# Editing a nanobody against a stress-response A/B barrel protein

## The starting interface

The starting design was a 121-residue nanobody seated on a largely helical patch of a stress-response A/B barrel domain-containing protein from leotiomyceta.

Target sequence, possibly one domain of the protein: MTVVHVVLFRFLPTTTLAQKSSFLREIKTLRHLPCVKDQRLIVGGPSISEPKDVSQGFEFGLVSFHKDRAGLEEYQGSLEHERVASQYIRPIKENVIRFDFEVPEEDEHLVGVLPMLGALAGKQ

Starting nanobody: QVQLQESGGGLVQPGGSLRLSCAASGRLFGDYFHSWFRQAPGKEREFVAVASSRSGRIFYADSVQGRFTVSRDDAKNTVYLQMNSLKPEDTAVYYCAIKELLGGGRSKDYWGQGTQVTVSA

The two are predicted to dock like this:
Amino acid sequence: MTVVHVVLFRFLPTTTLAQKSSFLREIKTLRHLPCVKDQRLIVGGPSISEPKDVSQGFEFGLVSFHKDRAGLEEYQGSLEHERVASQYIRPIKENVIRFDFEVPEEDEHLVGVLPMLGALAGKQ
Amino acid sequence: QVQLQESGGGLVQPGGSLRLSCAASGRLFGDYFHSWFRQAPGKEREFVAVASSRSGRIFYADSVQGRFTVSRDDAKNTVYLQMNSLKPEDTAVYYCAIKELLGGGRSKDYWGQGTQVTVSA
């Protein structure tokens, strides 16, 4: 079953805009890992929730997709992940929340892209 | 439990070389990262290099790429940091670290006590 990996980031109050930009740039490089399903790793922020305190100071969120639990373990144990974490996350991290779940079998069809457009493009 | 001991630090002129050693003792049960960090006075600790026990691949910080090389001696359970073309900006206390992977995104960190590297004319 596909695994969805969700992470919310709360950074130290002293974190600069340059540090946040470097974080965004570098964490997006992880989408190219083979263990990230279909390059689906999305990072967004700041939170648009209102009132702002409902986000409890968490400013950025990541959602990534992995083929299975082993794929997530490979992602989290990869050298590429450790480079990004050690250089661009841990120095500015105040806290993170991680929530990983398996997609229920009946919902797996919601994870994929529409293959019809891809099939039409490839028939040339 | 794992214990790490750095050695090989010292005073060197700009353009010189040093080789740091990190000897590990104790028992690791899973995959791990073996890393080098450094901390200059008044600055935050900075990543230098990391090696994967699983793949043997190594990644370097941009500031040291091409000048520093990590190598391993598995028989001695020792990791080396060869530092060439040293600059005054490389002056710092150098730490080795192991991050043991425990599964489920959990890890356990082990740190050495550090060794001083000073690059000055």

All structures were modelled, and the effects on binding are estimates that have not been tested experimentally. Numbering runs sequentially along each chain and follows no antibody scheme.

The binder's Phe33, in CDR1, lay across target Gly77, Ser78, Leu79 and Glu82. From CDR2, Val50, Ser52 and Phe59 gathered around target Leu79, with Phe59 also reaching Arg83, while Arg57 formed a salt bridge with target Glu80. Framework Phe47 rested against target Ser86 and Gln87.

In CDR3, Lys99 lay against target Glu82, close to the like charge of target Arg90. Binder Leu101 met target Gly77, and binder Gly104 made backbone hydrogen bonds to target Glu73 and Arg98. Each variant was built from, and compared with, the best design so far, called the parent sequence.

## The Leu79 patch and the CDR3 glycines

Against the target, the F33W/G103R variant was predicted to perform worse than the parent sequence. Binder Phe33 had covered the Leu79 patch, and Gly103 had only grazed target Glu73. The variant could not be placed reliably, so its contacts were unknown. Either the larger ring or the long arginine may have crowded the interface.

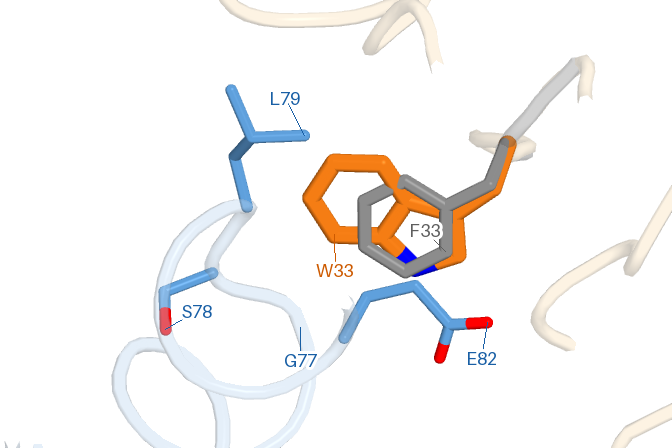
F33W laid onto the parent's pose near target Gly77, Ser78, Leu79 and Glu82, with the old side chain gray, the new one orange and target residues blue. Dashes in these pictures mark polar contacts in a single prediction; only those that persist from model to model count as bonds in the text.

V50L/G103L was modelled to associate less readily than the parent sequence. Binder Val50 had sat against target Leu79, but the variant found no dependable pose. Leucine kept position 50 hydrophobic while extending its reach, so the trouble may have been a poorer fit there or added bulk at position 103.

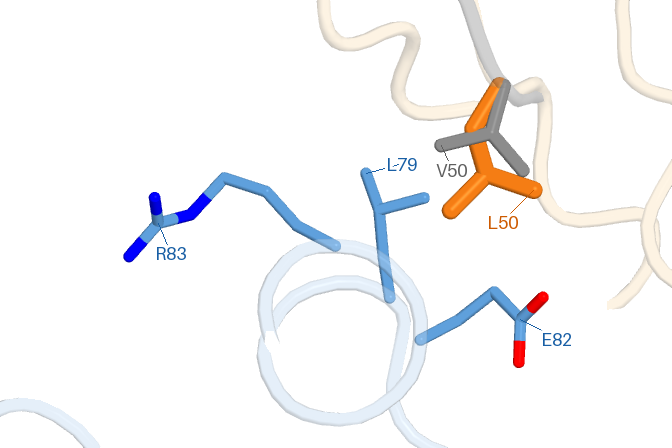
V50L laid onto the parent's pose beside target Leu79, Glu82 and Arg83.

Relative to the parent sequence, G103A/G104S was expected to bind worse. Its placement was too uncertain to show whether the backbone bonds from binder position 104 to target Glu73 and Arg98 survived. Both new side chains were small, which suggested that the loop needed either glycine's unusual backbone angles or a very close approach.

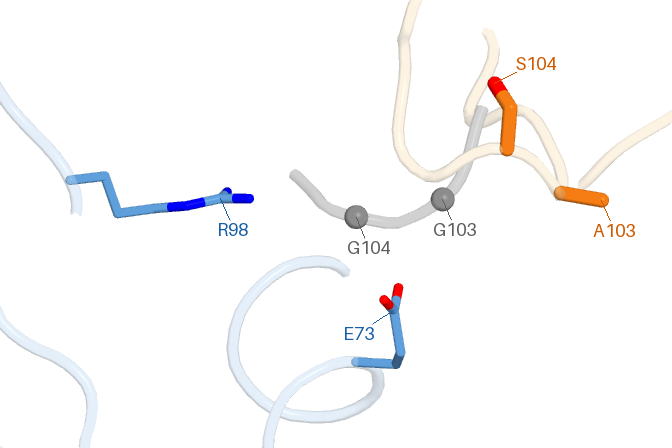
G103A/G104S overlaid on the parent's pose, with target Glu73 and Arg98.

V50D/G104D yielded a binder predicted to grip less firmly than the parent sequence. Again, no trustworthy pose emerged. In the old arrangement, one carboxylate would have faced the target's hydrophobic Leu79, and the other would have replaced a glycine near its acidic Glu73. Either could have been costly.

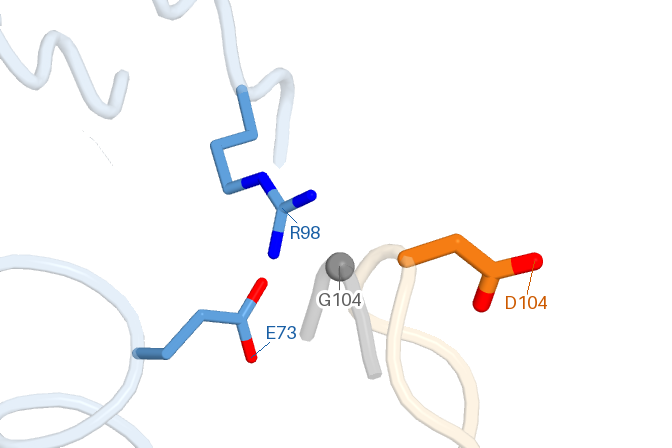
G104D overlaid on the parent's pose, with target Glu73 and Arg98.

In the R57Y/G105Q variant, computed binding was weaker than in the parent sequence. Tyrosine lacked the charge that had paired binder Arg57 with target Glu80, and glutamine added bulk where Gly105 had skimmed target Glu73, Gln76 and Arg98. The pose was unresolved and the two effects could not be separated. The starting design remained the parent.

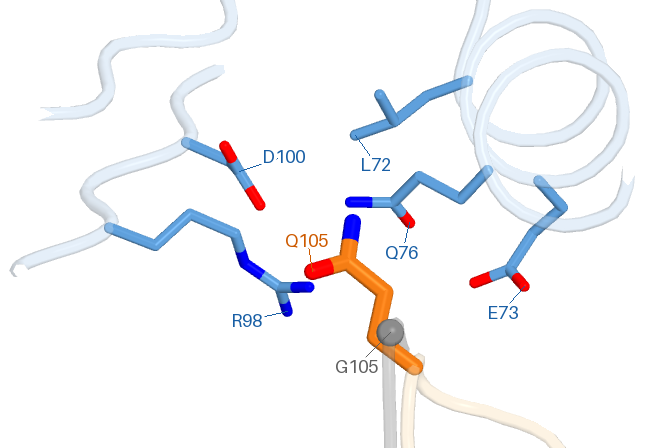
G105Q laid onto the parent's pose among target Leu72, Glu73, Gln76, Arg98 and Asp100.

## The CDR2 rim and the CDR3 side chains

The S55D variant's predicted binding outperformed the parent sequence, and the edit was carried forward. Neither serine nor aspartate at this CDR2 position held a steady target contact. Elsewhere, binder Lys99 gained a salt bridge with target Glu82. The benefit may therefore have been indirect, perhaps a shift in how the nanobody sat.

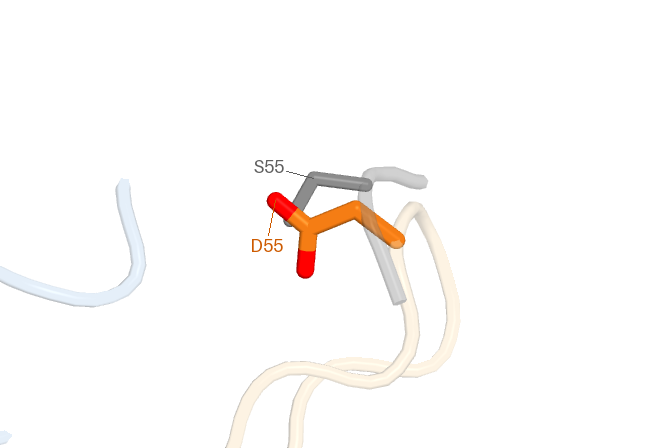
S55D, with no target residue close enough to draw.

Against the target, I58V/L101F was computed to perform worse than the parent sequence. Binder position 58 brushed target Leu79 before and after, and Phe101 met target Gly77 as leucine had. However, binder Lys99 lost its packing and salt bridge with target Glu82, and Gly104 lost its backbone bond to target Arg98. The bulkier ring may have displaced CDR3, though it was not tested alone.

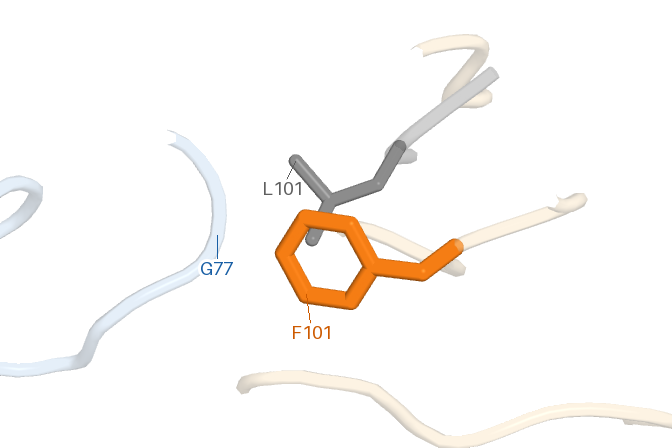
L101F beside target Gly77.

D109E was predicted to associate more readily than the parent sequence and was kept. In CDR3, Asp109 had scarcely reached target Arg90, whereas Glu109 formed a salt bridge with it. The charge was unchanged, so the extra methylene probably supplied the reach needed for pairing.

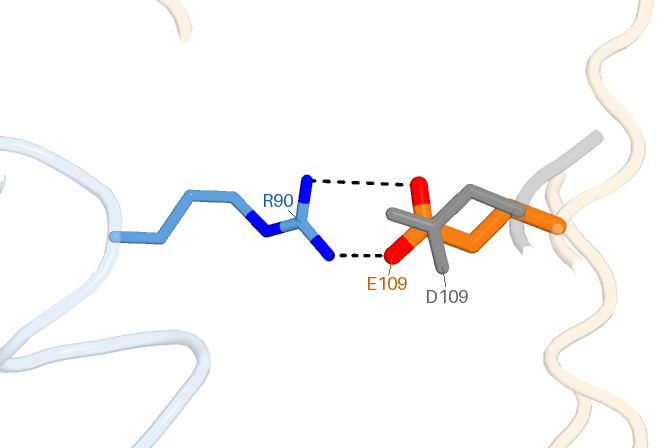
D109E beside target Arg90.

Relative to the parent sequence, S53N was expected to bind about the same, and it was not adopted. Neither side chain at this CDR2 position engaged the target steadily. The neighbouring binder Ser52 lost its contact with target Leu79, apparently at little cost.

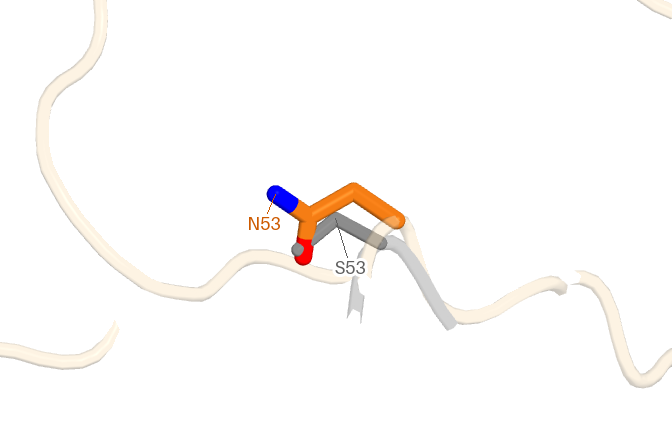
S53N, with no target residue near enough to show.

## CDR1, CDR2 and the surface from Gly77 to Glu80

D31L/I58V yielded a binder modelled to grip more firmly than the parent sequence, and both edits were carried forward. In CDR1, Asp31 had made no lasting contact, whereas Leu31 settled against target Gly77, where the absence of a side chain left room for a nonpolar group. Position 58 still only brushed target Leu79, and binder Val50 gained contact with target Arg83. Leu31 offered the more direct explanation, but a contribution from Val58 could not be excluded.

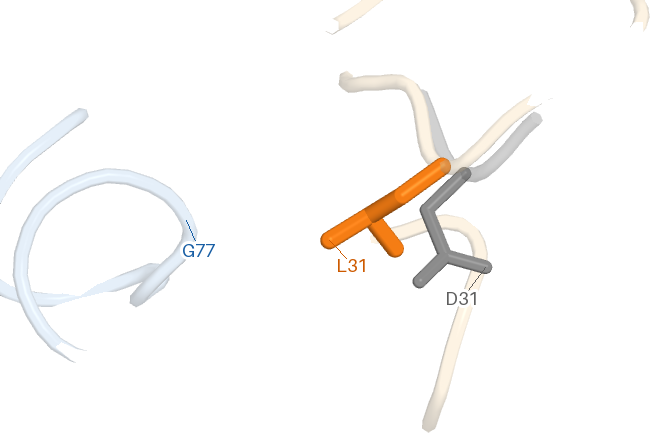
D31L beside target Gly77.

In the A51D/R57S variant, predicted binding was far weaker than in the parent sequence. Binder Arg57 had both leaned on target Leu79 and paired with Glu80, while Ala51 had lightly touched Leu79. No reliable pose was found. A short, neutral serine could hardly have replaced the arginine, and Asp51 brought charge close to a hydrophobic patch, so both edits may have hurt.

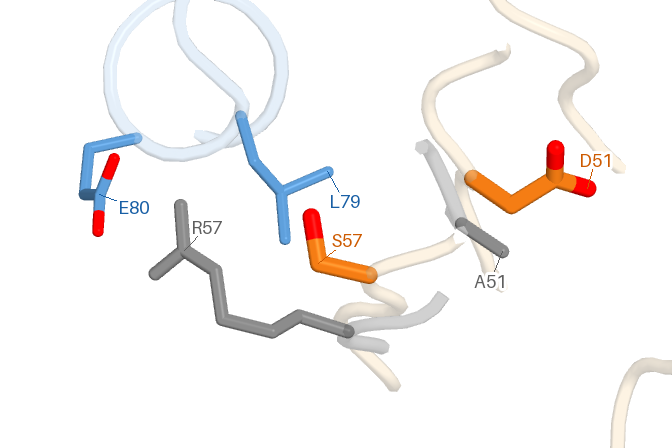
A51D/R57S with target Leu79 and Glu80.

The G56P/K108R variant's computed binding surpassed that of the parent sequence, and it became the new parent. Neither position 56 in CDR2 nor 108 in CDR3 contacted the target steadily, before or after. Binder Asp55 now met target Leu79 and lay near the like charge of Glu80. Binder Ser52 and Arg57 lost their packing against Leu79, as did Leu101 against Gly77. These contacts did not explain the gain, although proline may have stiffened CDR2 in a useful shape.

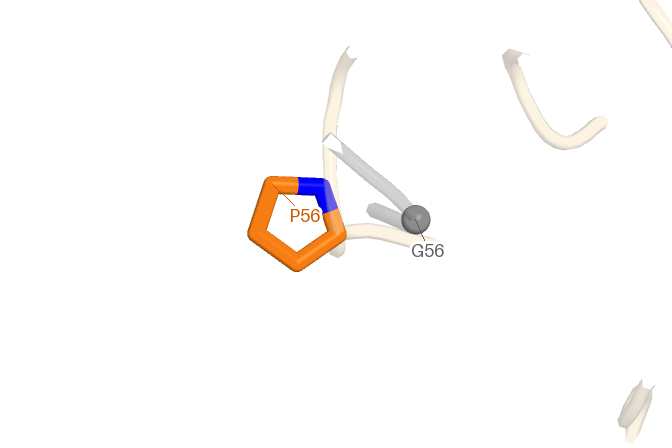
G56P, with no target residue within drawing distance.

## Around Glu82, Arg90 and Gly77

Against the target, K99H was predicted to perform worse than the parent sequence. The salt bridge from binder Lys99 to target Glu82 gave way to a hydrogen bond, with His99 also lying against Glu82 and Arg90. Framework Phe37, which by then rested on target Arg90, shifted to Ser86. Binder Phe47 lost contact with Ser86, and Gly104 lost its backbone bond to target Glu73. Shorter and mostly neutral, histidine seemed a poor substitute for the charged lysine.

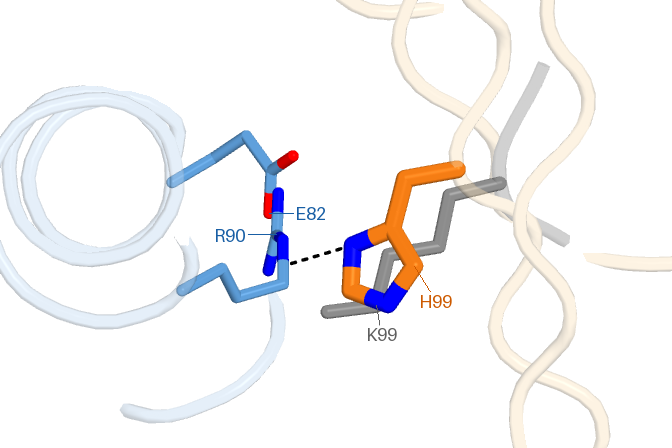
K99H with target Glu82 and Arg90.

L31D/E109D, which restored two starting residues, was modelled to associate less readily than the parent sequence. Binder position 31 lost its contact with target Gly77, and position 109 lost its salt bridge to target Arg90. Binder Phe37 also left Arg90, while Lys99 gained packing against target Glu82. The result agreed with the earlier variants at these positions without showing which reversal cost more.

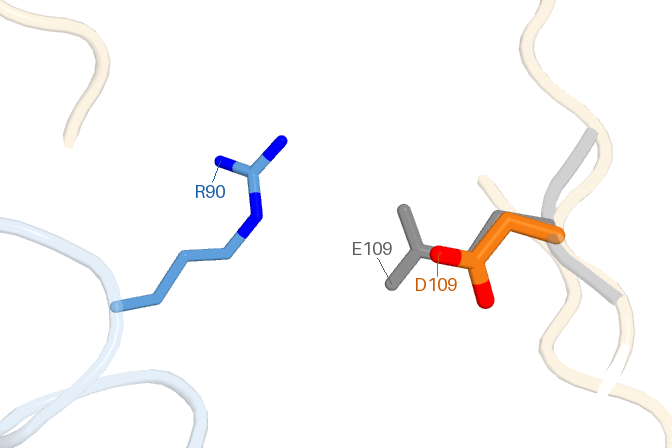
E109D beside target Arg90.

Relative to the parent sequence, F33L/R57K was expected to bind far worse. Binder Leu33 kept only target Glu82, giving up Gly77, Ser78 and Leu79, whereas Lys57 preserved the salt bridge to Glu80. Binder Leu101 replaced Leu31 against target Gly77, Phe37 moved from target Arg90 to Ser86, Val50 reached target Glu82, and Asp55 drew away from target Glu80. Loss of the broad aromatic face was the likelier cause, though the lysine may have contributed.

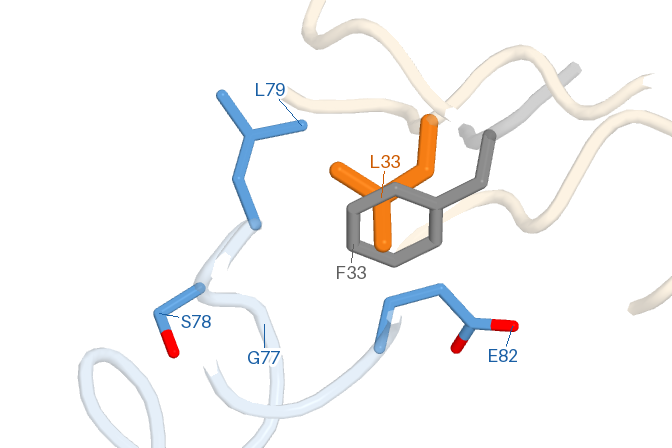
F33L with target Gly77, Ser78, Leu79 and Glu82.

## The whole interface

The best design overall carried D31L/S55D/G56P/I58V/K108R/D109E. It was predicted to bind far better than the starting nanobody, and its interface was modelled with confidence.

Final nanobody: QVQLQESGGGLVQPGGSLRLSCAASGRLFGLYFHSWFRQAPGKEREFVAVASSRDPRVFYADSVQGRFTVSRDDAKNTVYLQMNSLKPEDTAVYYCAIKELLGGGRSREYWGQGTQVTVSA

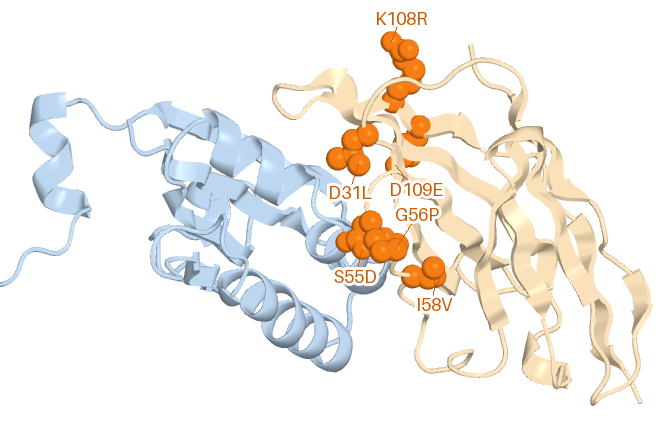
The final complex, with the target pale blue, the binder pale orange and side chains that differ from the start as orange spheres.

The predictions favored a binder that covered the target's Leu79 region with nonpolar side chains: an aromatic Phe33, a compact Val50 and Phe59, with Leu31 extending the cover at target Gly77. Framework Phe47 continued this surface over target Ser86 and Gln87, and Phe37 over Arg90.

Around that core, they favored long, complementary charges: binder Arg57 for target Glu80, Lys99 for Glu82 and Glu109 for Arg90. They also favored keeping glycine at binder positions 103 to 105, where Gly104 and Gly105 ended up making backbone hydrogen bonds to target Glu73 and Arg98, respectively. Asp55 appeared to help indirectly, while the individual worth of Pro56, Val58 and Arg108 remained unknown.

The predictions argued against histidine at binder position 99 and the shorter aspartate at 109. On the less certain evidence of paired edits, they also discouraged resizing Phe33, enlarging Val50 or Leu101, replacing Arg57, placing acids at 50 or 51, and adding side chains to the CDR3 glycines.